Designing an antibody against a RidA family protein

One arginine stands out in a largely acidic site on our target, a RidA family protein from an Actinomycetes bacterium. The starting antibody Fv meets it with light-chain carboxylates and a tryptophan, while the heavy chain lies against proline-containing loops.

Target: MGKRGLGKVVHAGREMVWGKGAVAGGFVFLSGAEARADDTDDPVEGVAAQSELALERIKARLEEAGARLDDVVKFVWYLTDRALEQEFYAARDGWLARHAPKLLAERSYASTLLIVGLAKPEMLVEIDCIAWLGVDSRG

Starting antibody: VH: QVQLQQSGAELSKPGASVKMSCKASGYTFTSYVIHWIKQRPGQGLEWIGYILPYNGKTEYNQNFKDKATLTADKSSSTAYMELSSLTSEDSAVYYCARFSTTRSYWGQGTTLTVSS VL: DIQLTQSPSSLAVSAGDNVTMSCKSSQSLFDYDEGTFLLAWYQQKPGQSPKLLIYWFEDRASGVPDRFTGSGSGTDFTLTISRVQVEDLAIYYCHQDYSGDTFGGGTKLEIK

Every structure here is computed, and every effect rests on a predicted score for the interface rather than on measurement. Numbering is sequential along each chain. Antibody residues are marked heavy-chain or light-chain, and unmarked ones, such as that arginine, R14, are the target's. Each variant is compared with the parent sequence, the best design so far, which changes only when a variant surpasses it.

Heavy-chain S100, in CDR-H3, has no stable contact with the target. What does S100->D do? Predicted affinity decreases. The new aspartate lies against D42, so repulsion between like charges is the likely cause.

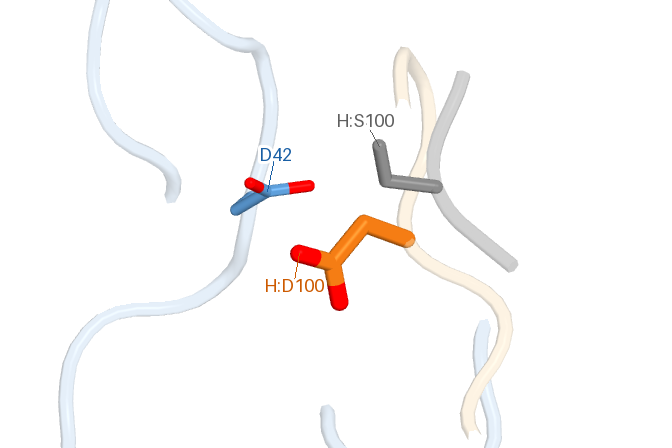
Heavy-chain S100->D beside target D42, with the old side chain gray, the new one orange and the target blue. In every panel, a dashed line is a polar contact in that particular model; some don't hold up in repeat predictions, and the text doesn't count them.

Heavy-chain S31 rests on P43, heavy-chain Y32 on D42 and P43, and heavy-chain L52 on E122. What if S31->E, Y32->L and L52->K come together? The variant is far inferior by the score. Its placement is too uncertain for contacts to explain why.

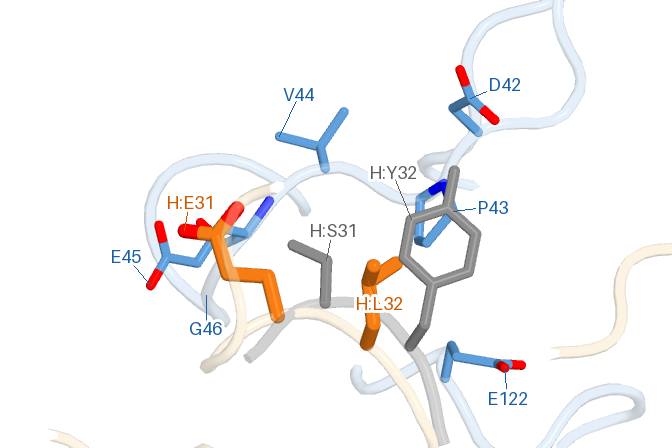
Heavy-chain S31->E and Y32->L, overlaid on the parent's pose, near target D42, P43, E45 and E122.

Light-chain Y32 grazes W18, and light-chain D59 forms a salt bridge with R14. How do Y32->T and D59->P fare? Predicted affinity decreases, and no reliable binding arrangement emerges. Removing a partner of R14 or stiffening CDR-L2 with proline might contribute.

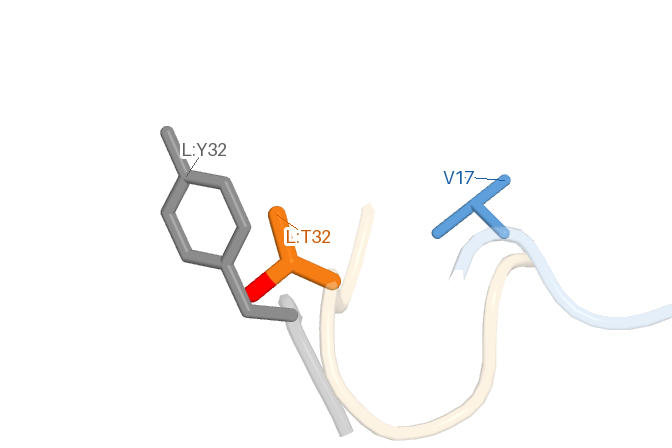
Light-chain Y32->T near target V17.

Heavy-chain S31 and Y50 lie against P43 and P121, respectively. What comes of S31->D with Y50->V? A large decrease in predicted affinity follows. The complex cannot be modelled reliably, so we can only suspect the acid added beside an acidic loop or the aromatic ring taken from P121.

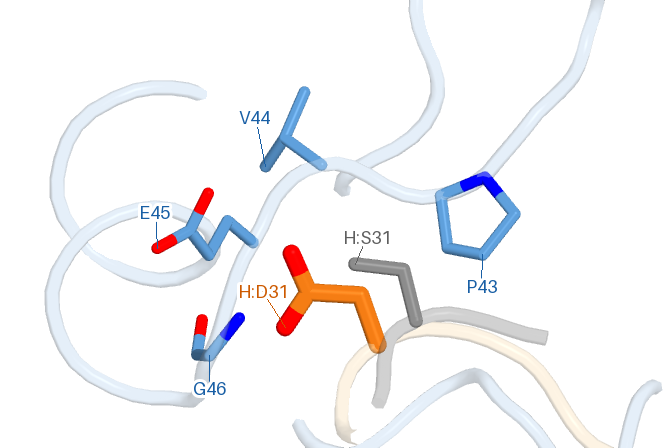
Heavy-chain S31->D near target P43, V44, E45 and G46.

Heavy-chain Y32, in CDR-H1, touches D42 and P43. What happens with Y32->R? By the score, the variant is about level with the parent sequence and is not kept. Arginine retains P43 and forms a salt bridge with E122, perhaps gaining only enough to offset the cost of stripping water from the charges.

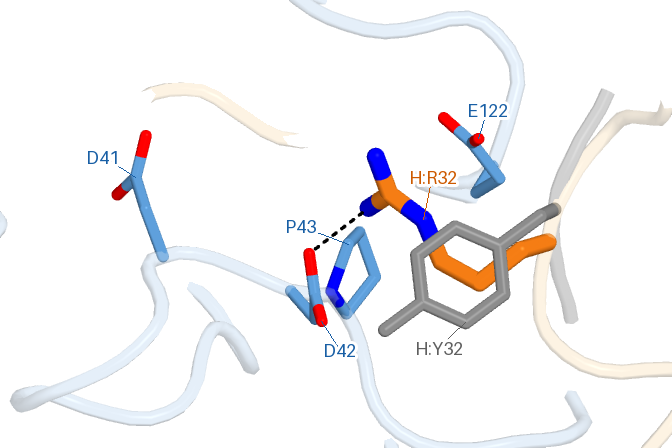
Heavy-chain Y32->R with target D41, D42, P43 and E122.

And if the same ring on D42 and P43 gives way to leucine, with heavy-chain Y32->L alone? Predicted affinity increases, and this becomes the parent sequence. Leucine sits against P43 and E122. Heavy-chain V33 loses E122, but heavy-chain R98, R103 and Y105 now reach D41, suggesting that a smaller side chain lets CDR-H3 settle closer. The earlier triple mutation evidently hid a useful change.

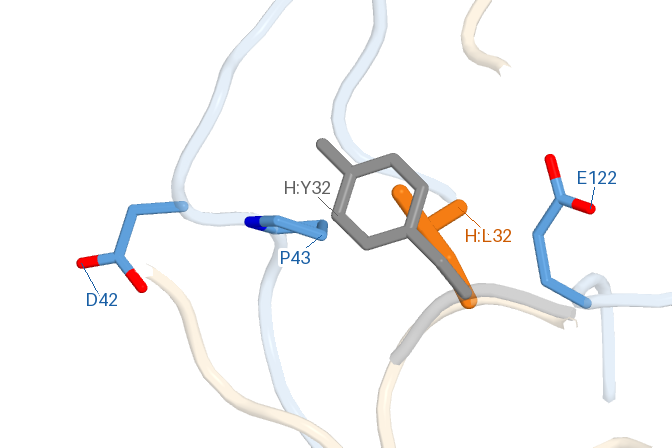
Heavy-chain Y32->L with target D42, P43 and E122.

Light-chain E34, in CDR-L1, hydrogen-bonds to H11 and pairs with the charges of R36 and K120. What does E34->Y bring? Predicted affinity is essentially unchanged, so glutamate stays. Tyrosine lies against M16, W18 and R36 and hydrogen-bonds to that arginine, apparently an even trade of charge pairing for packing.

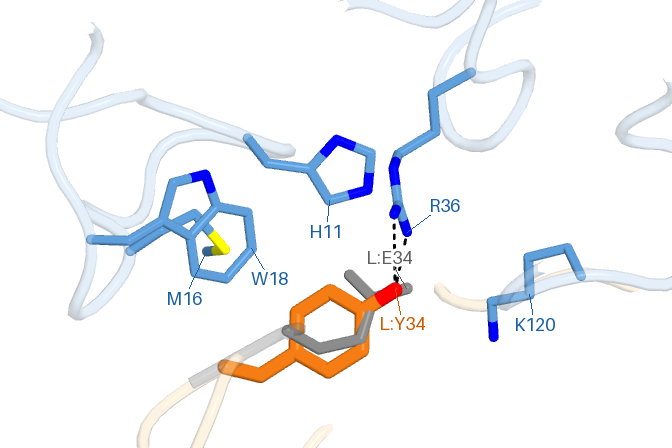
Light-chain E34->Y among target H11, M16, W18, R36 and K120.

Heavy-chain L52, in CDR-H2, contacts E122, while light-chain L38 hardly reaches K120. What follows from heavy-chain L52->F with light-chain L38->E? The variant is superior by the score, and both mutations carry forward. Phenylalanine spans E122 and L124, and glutamate forms a salt bridge with K120. Broader packing, the charge pair or both could be responsible.

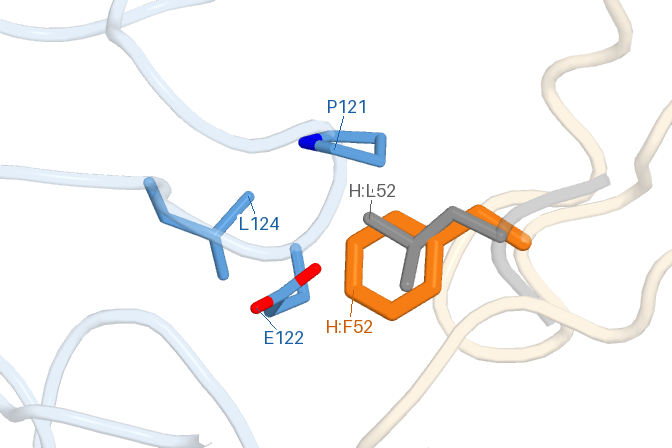
Heavy-chain L52->F beside target P121, E122 and L124.

Heavy-chain Y50 rests on P121, light-chain E34 pairs with R36 but sits near the like-charged D38, and light-chain G35 skims V17 and W18. What about heavy-chain Y50->I with light-chain E34->I and G35->K? Predicted affinity decreases sharply. The new residues touch P121, M16 and V17, respectively, but the R36 salt bridge disappears, as do hydrogen bonds from heavy-chain T101 and T102 to D38. These losses, or the missing aromatic ring, may explain the drop.

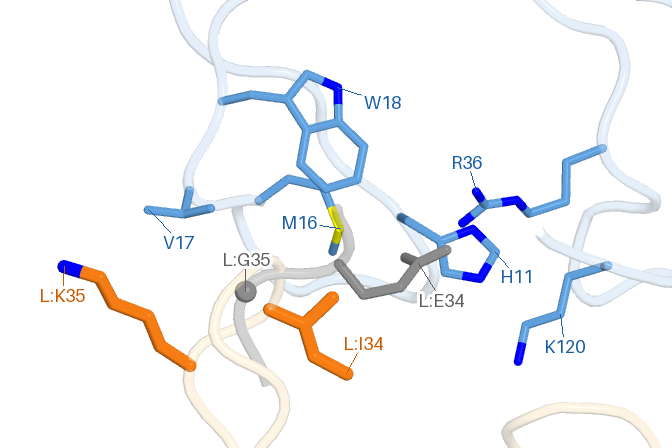
Light-chain E34->I and G35->K near target M16, V17, W18 and R36.

Heavy-chain L32 touches P43 and E122, heavy-chain T102 hydrogen-bonds to the D38 backbone, and light-chain D33 brushes W18. Where do heavy-chain L32->V and T102->S with light-chain D33->G lead? Predicted affinity increases, and all three enter the parent sequence. Valine keeps P43, serine hydrogen-bonds to D39, and glycine still only brushes W18. Heavy-chain V33 regains its backbone hydrogen bond to E122, suggesting a closer fit, though no single mutation can claim it.

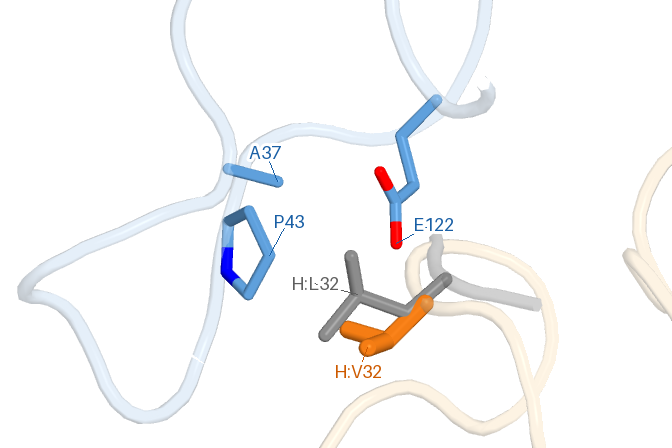
Heavy-chain L32->V with target A37, P43 and E122.

Heavy-chain S31 now hydrogen-bonds to the P43 backbone, and heavy-chain R98 to the backbone of T40 and D41. How does S31->V with R98->L compare? By the score it is far inferior. Valine touches E45, leucine finds no lasting partner, and heavy-chain T28 loses its bonds to D42. Neither new side chain can hydrogen-bond, which probably loosens the hold on this loop.

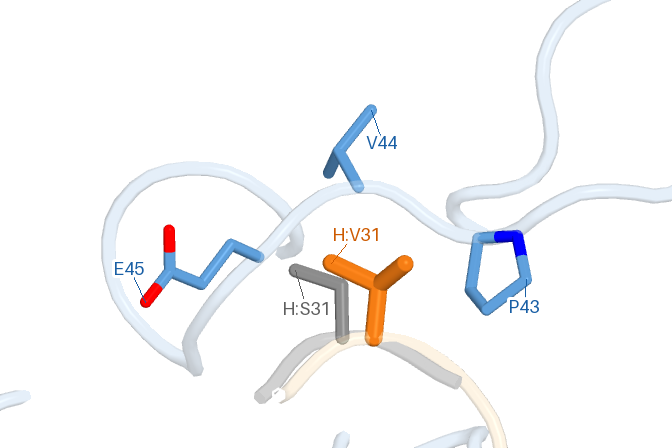
Heavy-chain S31->V beside target P43, V44 and E45.

Heavy-chain V33 lies against P121 and E122, while heavy-chain T101 only grazes H11 and D39. What do V33->I and T101->S change? Predicted affinity stays about the same, and neither is kept. Isoleucine preserves valine's contacts. The new serine hydrogen-bonds to D38 while heavy-chain S102 lets go of D39, so gain and loss may cancel.

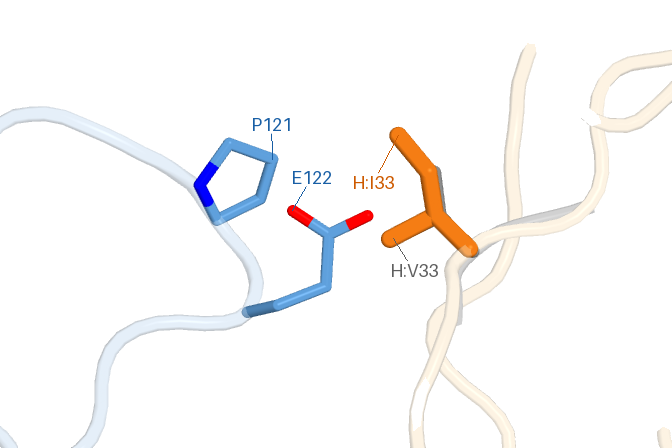
Heavy-chain V33->I beside target P121 and E122.

Heavy-chain Y54, in CDR-H2, covers G46 and L124. What is the effect of Y54->D? This variant is far inferior by the score. Aspartate scarcely reaches L124, and heavy-chain hydrogen bonds to D39 and D42 vanish elsewhere. A short, charged side chain presumably cannot replace a broad ring on this nonpolar patch bordered by acids.

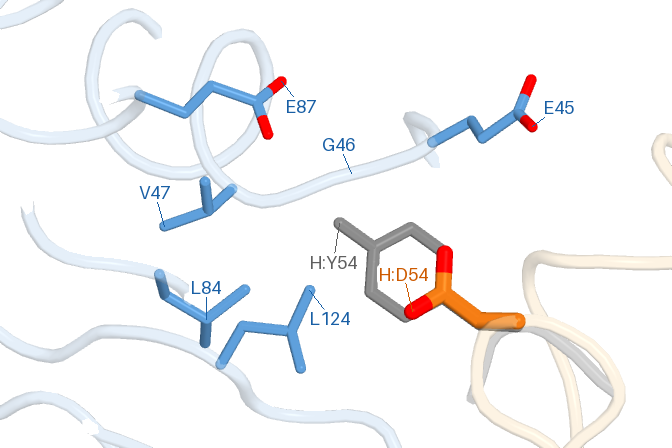
Heavy-chain Y54->D among target E45, G46, V47, E87 and L124.

Heavy-chain Y27 lightly touches D41 and D42, heavy-chain S31 bonds to the P43 backbone, and heavy-chain R103 bonds to the D39 backbone and pairs with D41. What results from Y27->F, S31->G and R103->V? Predicted affinity decreases. All the replacements make only glancing contact, and heavy-chain R98 loses its bonds to T40 and D41. A weakened polar network is the likely reason.

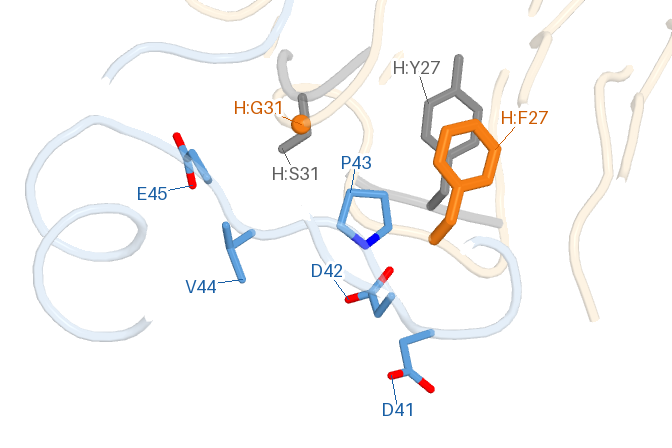
Heavy-chain S31->G and Y27->F near target D41, D42, P43 and E45.

Heavy-chain S31 holds P43, heavy-chain F52 rests on P121 and E122, and heavy-chain Y54 covers G46 and L124. What should we expect from S31->A, F52->L and Y54->W? The decrease in predicted affinity is large. Tryptophan additionally reaches E45 and L84, but alanine lacks the bond to P43 and leucine gives up P121. Those losses may outweigh the wider contact, or the larger ring may fit poorly.

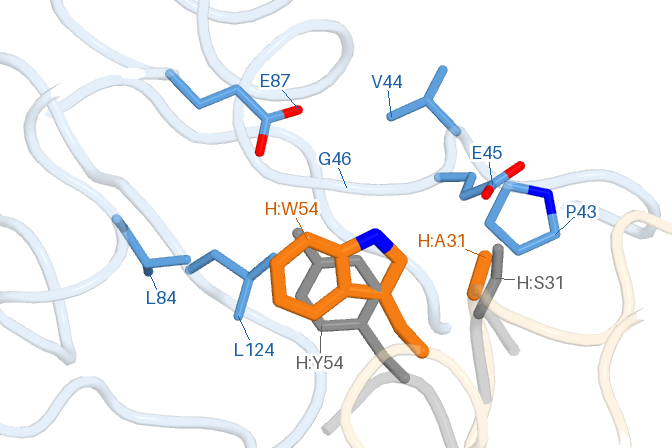
Heavy-chain Y54->W and S31->A near target P43, E45, G46, L84 and L124.

The best design overall carries heavy-chain Y32->V, L52->F and T102->S with light-chain D33->G and L38->E. It is far superior to the start by the score, and its interface is predicted with confidence.

Final antibody: VH: QVQLQQSGAELSKPGASVKMSCKASGYTFTSVVIHWIKQRPGQGLEWIGYIFPYNGKTEYNQNFKDKATLTADKSSSTAYMELSSLTSEDSAVYYCARFSTSRSYWGQGTTLTVSS VL: DIQLTQSPSSLAVSAGDNVTMSCKSSQSLFDYGEGTFELAWYQQKPGQSPKLLIYWFEDRASGVPDRFTGSGSGTDFTLTISRVQVEDLAIYYCHQDYSGDTFGGGTKLEIK

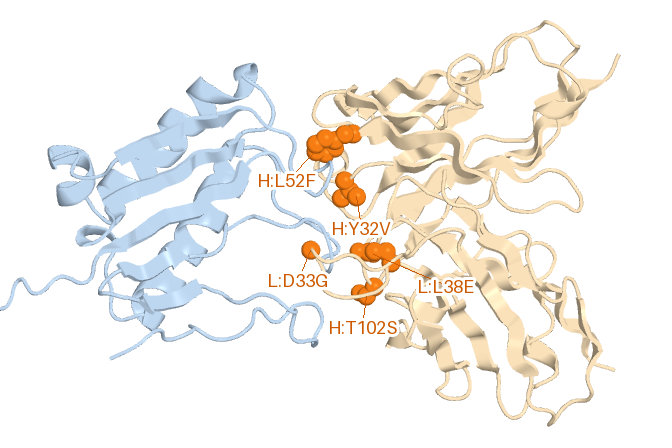
The final complex, with the target pale blue, the antibody pale orange and side chains that differ from the start as orange spheres.

So what does this target want? Along the acidic loop from D39 to E45, the predictions favor hydrogen-bond donors and well-placed positive charge: heavy-chain R98 and R103, supported by the hydroxyls of heavy-chain T28, T30, S31, S102 and Y105. They favor a compact hydrophobic residue at heavy-chain position 32 against P43, and aromatic rings at heavy-chain 50, 52 and 54 over P121, E122, G46 and L124. Light-chain W56, E58 and D59 surround R14, while R36 accepts glutamate or tyrosine at light-chain 34.

The predictions disfavor acids at heavy-chain 54 and 100, near the target's own. They also suggest leaving heavy-chain S31, Y50, R98 and R103 alone, although that evidence comes only from variants with several mutations.